Scientist: The target is a glutaredoxin family protein from Burkholderiaceae.

Its sequence: MTKVASLTLYGRVWCHLCEDMRAALEPLLAEFGAQVTVIDVDTDPLLEARYNERVPVLVCDGVELCHYHFDEVRVRAALAAHATLAS

The starting minibinder: GPPYEPSEEDKEKVKELGRLAEAEGMPELSSRPYYKAVRRGPEKARALYLLVRRLVREKGWSVREAFDLADRLFEEGLSADEVLRVLEEILAQ

Here is the predicted structure of the unmutated complex.
């Protein structure tokens, strides 16, 4: 019923790129009423194998939106698409 | 269990290594889990940071070469003092 966009951010601790991406994402989460789940890839061997030197990776609905650096255009488009479907 | 509990200063040094790599256009090096090396002994974060930065600035090494050496020294399990001794030997050449 309620359509709250839910993003996943794959990262690791003590990672400045991961912190920067989360900070850049925060204003858009507030604007769209969206949520992010942050996952530490080093807690799961399968995630570590998949994402290791690629973190941070931002995903929505199984689709990677960006990695290493925040791509506002792609993230905003994904969030806007969620808002349209909710109406 | 881990033999050493990293400080906030250690955390910042790992991130400074990452910023150095990103500034050179190599974010894949920024993404490496250097926190694992830091958790194995005191002063390691500072030693690895100095190793990379001084080899690049004073010996003209590429960022990739310096990070690859740091990786090798991490895999060998060298202490902070041993890392700094390797640095001094290279700088003397």
């Amino acid at each position: 019923m309620t359509k709250v966009a839910s993003l996943t951010l794959y990262g690791r601790v003590w990672c400045h790129l991961c912190e920067d991406m989360r900070a850049a994402l925060e204003p858009l989460l507030a604007e769209f009423g969206a949520q992010v789940t942050v996952i530490d890839v080093d807690t799961d061997p399968l995630l570590e194998a998949r994402y290791n030197e690629r973190v941070p990776v931002l995903v929505c609905d199984g689709v990677e939106l960006c990695h290493y650096h925040f791509d506002e255009v792609r993230v905003r488009a994904a969030l806007a698409a969620h808002a349209t479907l909710a109406s | 269990g881990p033999p050493y509990e990293p400080s906030e200063e250690d955390k910042e040094k790992v991130k400074e290594l990452g910023r150095l790599a990103e500034a050179e256009g190599m974010p894949e090096l920024s993404s490496r889990p250097y926190y694992k090396a830091v958790r194995r002994g005191p002063e390691k974060a500072r030693a690895l940071y100095l190793l990379v930065r001084r080899l690049v600035r004073e010996k003209g090494w590429s960022v990739r070469e310096a990070f690859d050496l740091a990786d090798r020294l991490f895999e060998e399990g060298l202490s902070a003092d041993e890392v700094l001794r390797v640095l001094e030997e290279i700088l003397a050449q």

Every structure and outcome here is a prediction, and nothing rests on measurement.

Does K15I, in the binder's first helix, do anything to binding at all?

Colleague: Yes, it strengthens predicted binding, and this design becomes the parent for the next step. Lys15 lies against the target's Trp14, His16 and Glu19, with a salt bridge to Glu19. Isoleucine keeps only the two rings, which suggests that nonpolar contact is worth more here than the charge pair. Elsewhere, the binder's Arg19 gains a salt bridge to target Asp20 and its Asp10 reaches Trp14, while its Ser31 and Tyr35 lose hydrogen bonds to target Asn52 and Asp42, respectively.

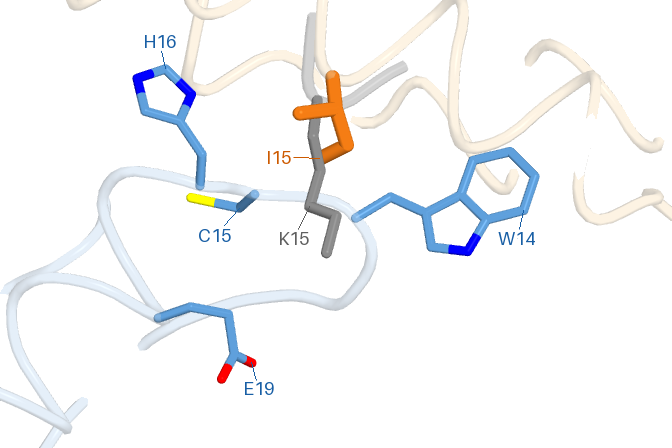
K15I beside target Trp14, Cys15, His16 and Glu19, with the old side chain gray, the new one orange and the target's residues blue. Dashes in these pictures mark polar contacts in a single prediction; the text follows the consensus of the predictions, so the two can differ.

Scientist: How's binding affected by R32N, in the loop after the second helix, together with Y35D in the third helix?

Colleague: Very negatively, by prediction, so the parent stays. The binder's Arg32 forms a salt bridge with target Glu53, and its Tyr35 rests on target Val13 and Trp14. The variant has no reliable placement on the target. Losing either the charge pair or the aromatic cover could be responsible.

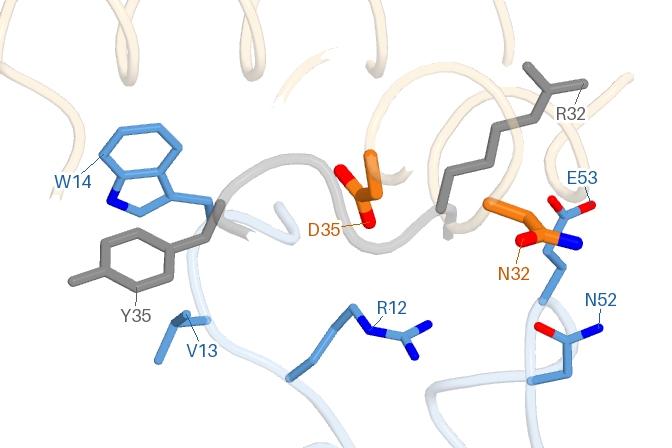
R32N and Y35D laid onto the parent's pose, with target Arg12, Val13, Trp14, Asn52 and Glu53.

Scientist: Does I15F, combined with E28K in the second helix, make the binder–target association less stable?

Colleague: No, the modelled association becomes more stable, and both substitutions carry forward into the new parent. Phe15 keeps isoleucine's contacts with target Trp14 and His16 and extends to Cys15 and Glu19. The binder's Glu28 only grazes target Glu53 and Tyr68, whereas Lys28 settles against Glu53. Binder Lys36 also gains a salt bridge to target Asp42. A broader ring and a positive charge beside an acid both plausibly help, but neither can be credited alone.

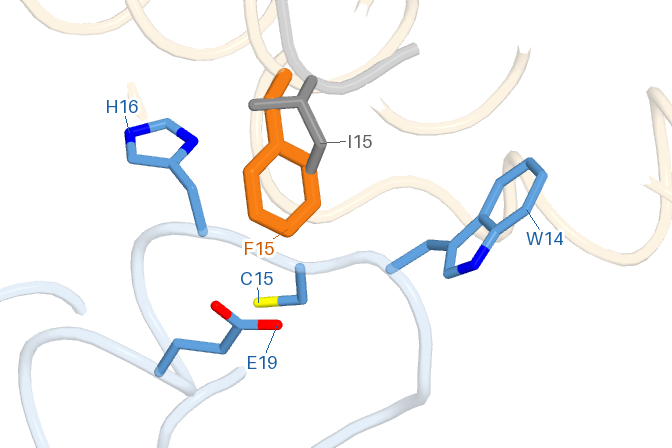
I15F with target Trp14, Cys15, His16 and Glu19.

Scientist: Do the loop substitutions R32K and P33A do anything to binding?

Colleague: Yes, they're predicted to weaken it greatly. In the parent, Arg32 pairs with target Glu53 and Pro33 leans on target Arg12. The variant's contacts are too uncertain to describe. Lysine preserves the charge, so the cost may lie in losing arginine's reach and hydrogen-bonding geometry, proline's hold on the loop shape, or both.

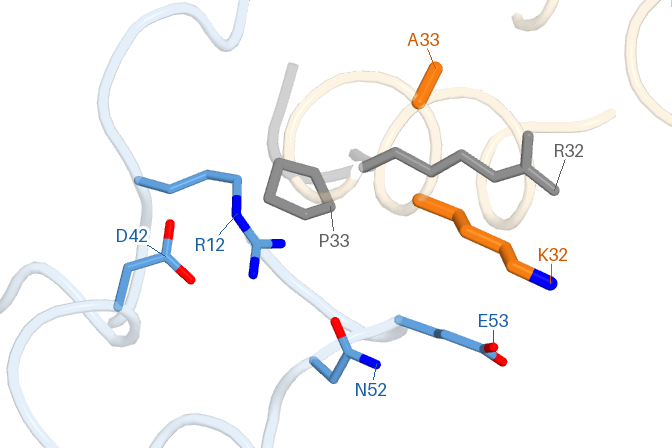
R32K and P33A with target Arg12, Asp42, Asn52 and Glu53.

Scientist: How's binding affected by S30L with S31Y, both in the second helix?

Colleague: It's expected to suffer badly. The binder's Ser30 touches target Leu17. Its Ser31 fits against target Glu53 and Val55, hydrogen bonding to the Glu53 backbone and, through its own backbone, to target Arg12. No dependable complex emerges for the variant, perhaps because this close approach leaves no room for bulky side chains.

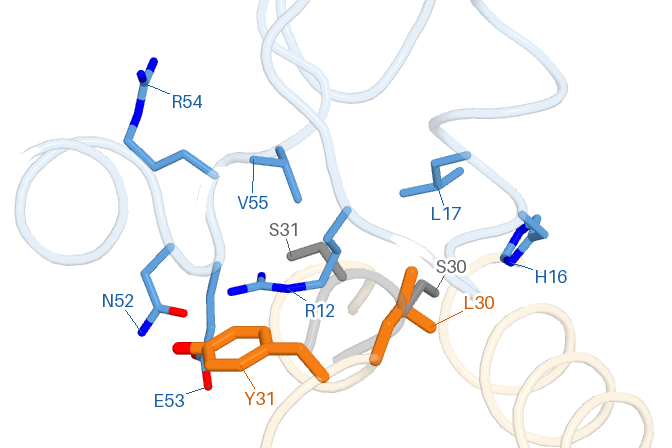
S30L and S31Y laid onto the parent's pose, with target Arg12, His16, Leu17, Asn52, Glu53, Arg54 and Val55.

Scientist: Does S30V on its own make the association less stable?

Colleague: Yes, much less stable in the prediction. Valine keeps serine's contact with target Leu17 and adds one with His16, so the contacts don't explain the drop. A branched, nonpolar side chain may fit this helical position less comfortably than a small, polar one.

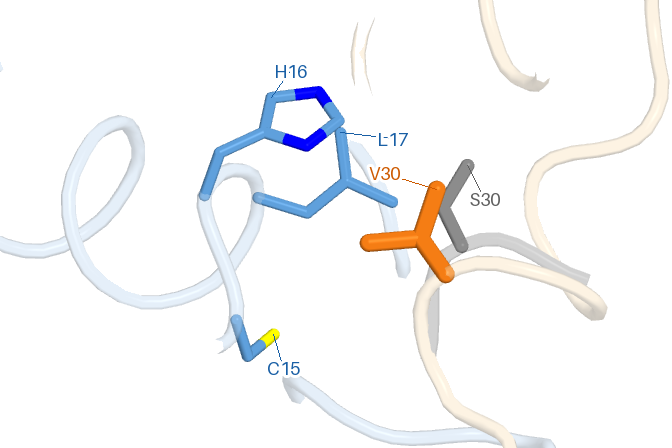
S30V with target Cys15, His16 and Leu17.

Scientist: In the first helix, do V14F and F15R change binding at all?

Colleague: Yes, computed binding weakens sharply. The binder's Val14 and Phe15 both press on target Trp14, and Phe15 also covers Cys15, His16 and Glu19. Where the variant sits is unresolved. Phenylalanine at 14 might crowd the tryptophan, while arginine at 15 returns a charge to a position that seems to prefer a nonpolar group.

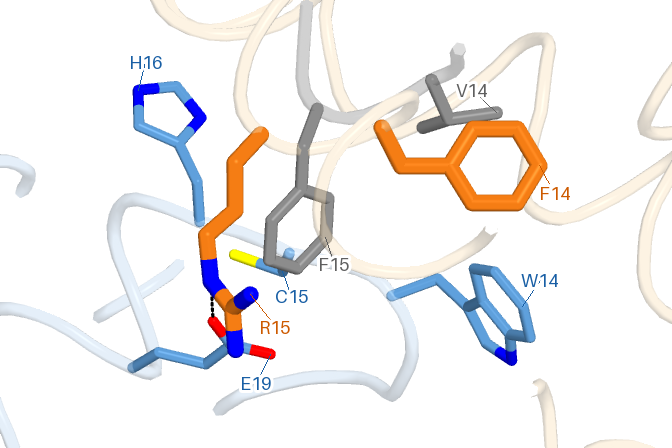
V14F and F15R with target Trp14, Cys15, His16 and Glu19.

Scientist: How's binding affected by S7N, in the loop before the first helix?

Colleague: It isn't, really: predicted binding is about the same, and the parent keeps Ser7. Serine and asparagine alike only brush target Trp14, so there is probably little to gain or lose by this exchange at the edge of the interface.

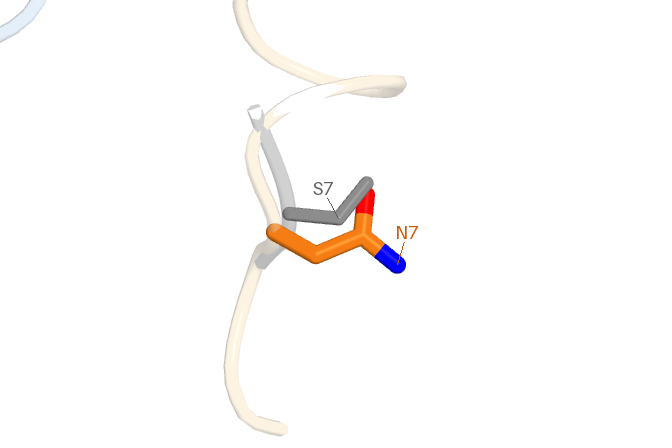
S7N, with no target residue close enough to be drawn.

Scientist: Does S31P make the association less stable?

Colleague: Yes, the predicted association is far less stable. The parent's Ser31 hydrogen bonds with target Arg12 and Glu53 and nestles against Val55, while the proline variant can't be placed with confidence. Proline lacks both a hydroxyl and a backbone amide hydrogen, and it can distort a helix, so it likely upsets the geometry of those bonds.

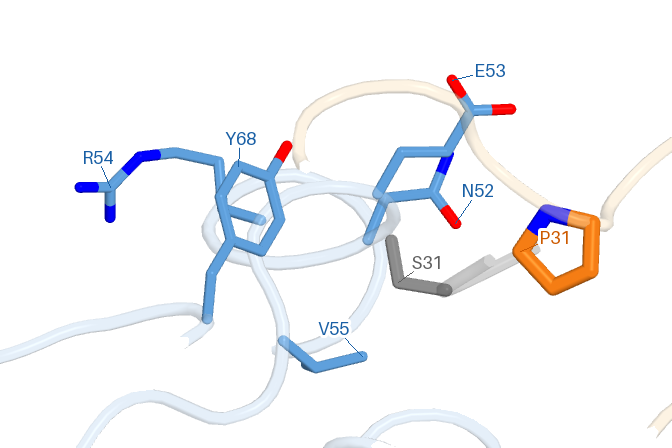
S31P laid onto the parent's pose, with target Asn52, Glu53, Arg54, Val55 and Tyr68.

Scientist: Do D10E and R19Q, both in the first helix, have any effect on binding?

Colleague: Yes, they're expected to weaken it severely. The binder's Asp10 touches target Trp14, and its Arg19 lies along target His16 while forming a salt bridge with Asp20. There's no trustworthy picture of the new contacts. Neutral glutamine cannot make that bridge, which is a plausible cost, though the longer acid at 10 may contribute.

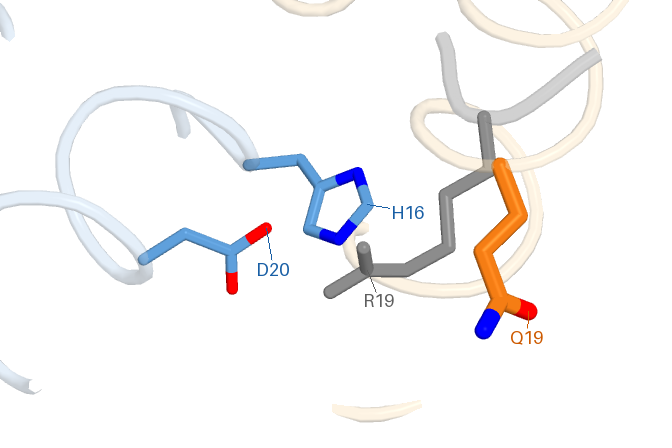
R19Q with target His16 and Asp20.

Scientist: How does binding respond to P27R, in the second helix?

Colleague: Very poorly, in the model. The binder's Pro27 sits against the rings of target Tyr68 and His69, but arginine hardly reaches Tyr68, and the binder shifts. Its Tyr4 meets target Trp14, its Ser30 trades target Leu17 for Arg12 and Cys15, and its Ser31 loses the hydrogen bond to Arg12. The salt bridge from binder Lys11 to target Glu19 also goes. Proline's compact ring seems to help seat the binder.

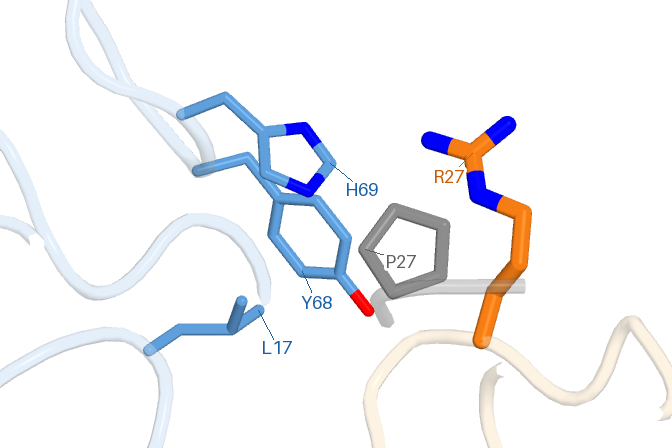
P27R with target Leu17, Tyr68 and His69.

Scientist: Do R19E and Y35V together destabilize the association?

Colleague: Yes, the computed loss is large, and no bound arrangement is convincing. The binder's Arg19 pairs with target Asp20, so glutamate there would probably turn attraction into repulsion. Valine also offers less surface than binder Tyr35 spreads over target Val13 and Trp14. This step can't separate the two effects.

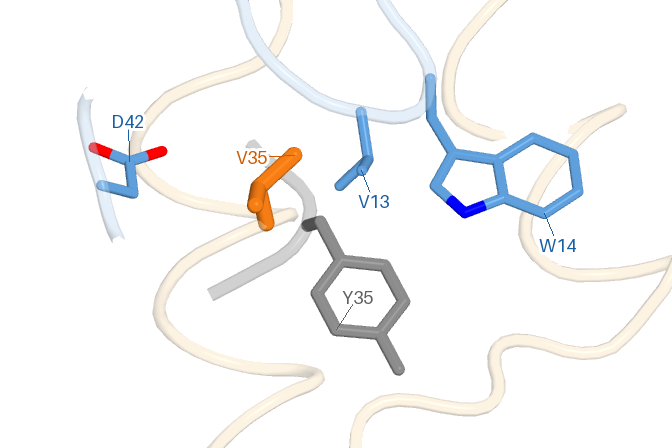
Y35V with target Val13, Trp14 and Asp42.

Scientist: Does E22D in the first helix, along with P27V, do anything to binding?

Colleague: Yes, predicted binding becomes far weaker. The binder's Glu22 hydrogen bonds to target His16 and His69 and touches Leu17, despite the like charge of Asp20 nearby. Its Pro27 meets target Tyr68 and His69. The variant's position is uncertain, but aspartate may be too short to span the histidines, and valine may not reproduce proline's fit.

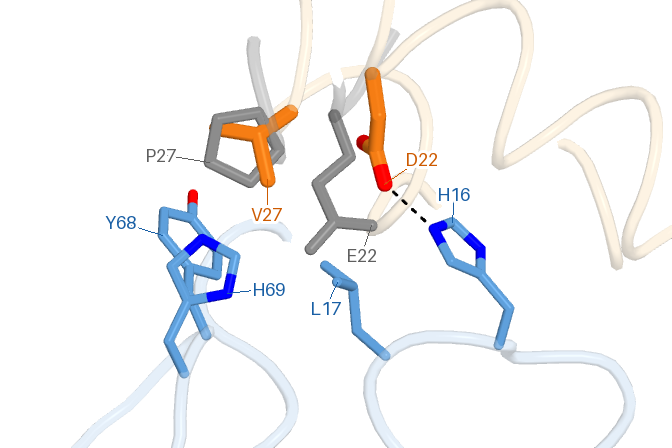
E22D and P27V with target His16, Leu17, Tyr68 and His69.

Scientist: How's binding affected by K28H?

Colleague: Negatively, by a wide predicted margin. The parent's Lys28 lies against target Glu53, while histidine only skims Glu53 and Tyr68. The binder's Ser31, Arg32 and Pro33 also lose their packing against target Val55, Glu53 and Arg12, respectively. A shorter, mostly neutral ring appears to support this stretch less well.

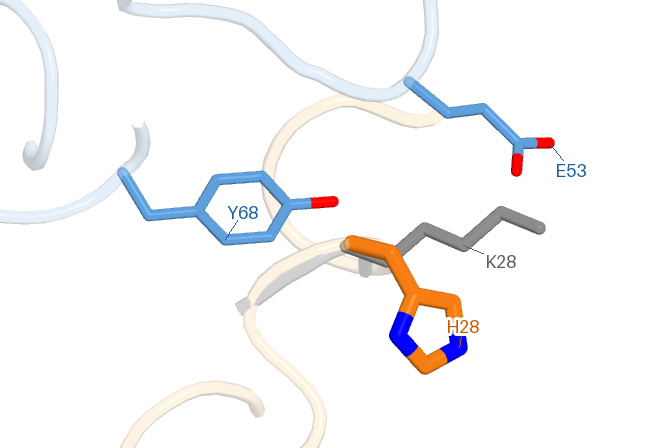
K28H with target Glu53 and Tyr68.

Scientist: Does K28F make the association less stable?

Colleague: Yes, it's modelled as much less stable. Phenylalanine gives up lysine's packing against target Glu53 and makes only glancing contact there and at Tyr68. The binder's Glu22 no longer packs against target His16, nor its Tyr35 against target Val13. A rigid, nonpolar ring is presumably a poor partner for the acidic Glu53.

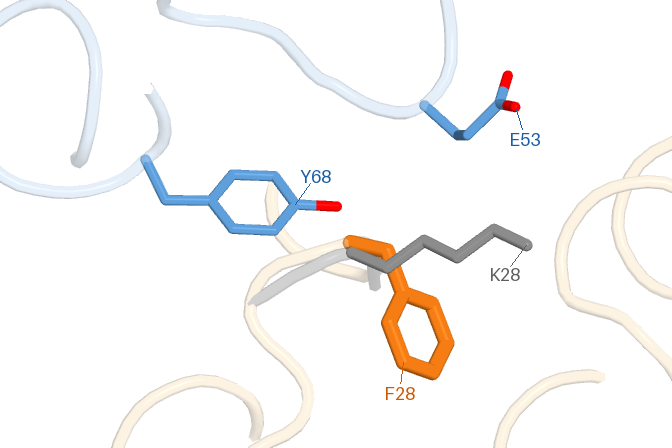
K28F with target Glu53 and Tyr68.

Scientist: Does K28P do anything to binding?

Colleague: Yes, it greatly weakens expected binding. Proline contacts target Leu17 and Tyr68 instead of Glu53, and the binder moves. Its Tyr4 and Tyr35 find new contacts, but its Lys11 comes off target Trp14 and its Glu22 loses packing against target His16 and Leu17. Proline may reshape the helix, and the gains apparently don't compensate.

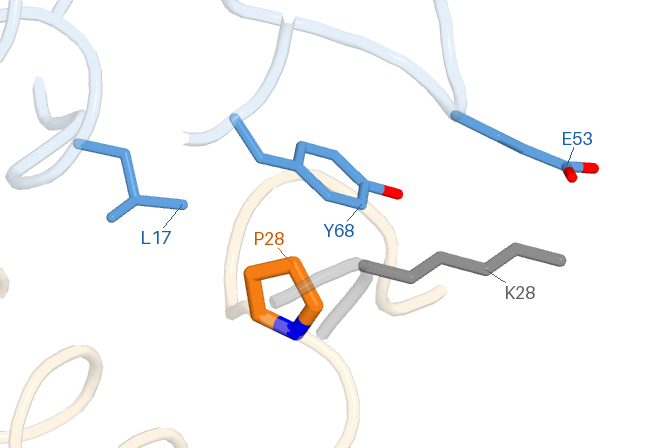
K28P with target Leu17, Glu53 and Tyr68.

Scientist: How's binding affected by K28R?

Colleague: Hardly at all, by prediction, so the parent keeps Lys28. Arginine preserves the contact with target Glu53 and adds a salt bridge to it, without a clear benefit. Set beside histidine, phenylalanine and proline, this suggests that a long, flexible, positive side chain suits the position, and either one serves.

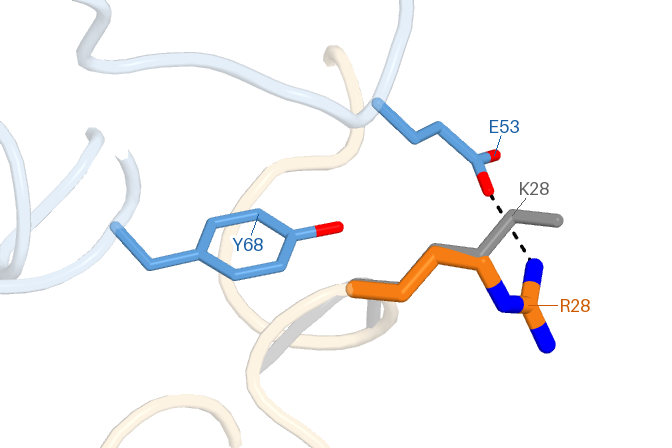
K28R with target Glu53 and Tyr68.

Scientist: Which design is best overall?

Colleague: The parent from the third step, which differs from the start by K15F and E28K. Its predicted binding is far better than the starting design's, and its interface is modelled with confidence.

Its sequence: GPPYEPSEEDKEKVFELGRLAEAEGMPKLSSRPYYKAVRRGPEKARALYLLVRRLVREKGWSVREAFDLADRLFEEGLSADEVLRVLEEILAQ

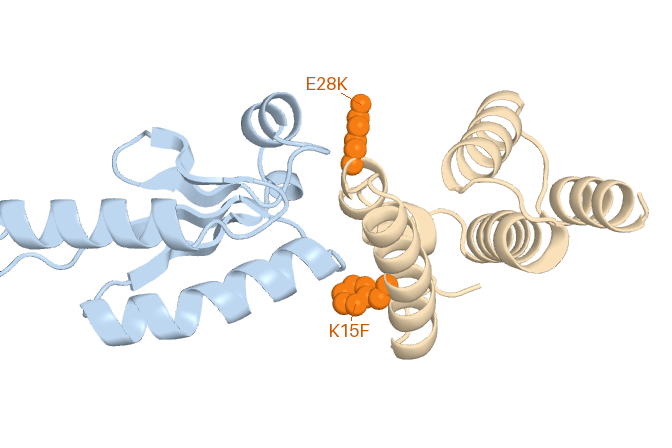
The whole final complex, with the target pale blue, the binder pale orange and the side chains that differ from the start as orange spheres.

Scientist: So what does this target want from a binder?

Colleague: The predictions favor enclosing the target's Trp14, here with the binder's Pro6, Asp10, Lys11, Val14, Phe15, Tyr35 and Val38, and a nonpolar side chain at 15 does better than lysine. They also favor positive residues facing the target's acids: Lys11 at Glu19, Arg19 at Asp20, Arg32 and a lysine or arginine at 28 beside Glu53, and Lys36 at Asp42 and Glu48. Where the binder's second helix meets the target, they favor small residues, namely Pro27, Ser30 and Ser31, with binder Glu22 linking target His16 and His69 nearby.

Single substitutions in the binder argue against arginine at 27, histidine, phenylalanine or proline at 28, valine at 30 and proline at 31. The case for keeping its Asp10, Val14, Arg19, Glu22, Arg32, Pro33 and Tyr35 is less direct, since they change only in pairs, and the case for Pro6, Lys11, Lys36 and Val38 rests on modelled contacts alone. Overall, the predictions favor nonpolar cover over target Trp14 and His16 and complementary charge around it, with the close fit of the binder's second helix left intact.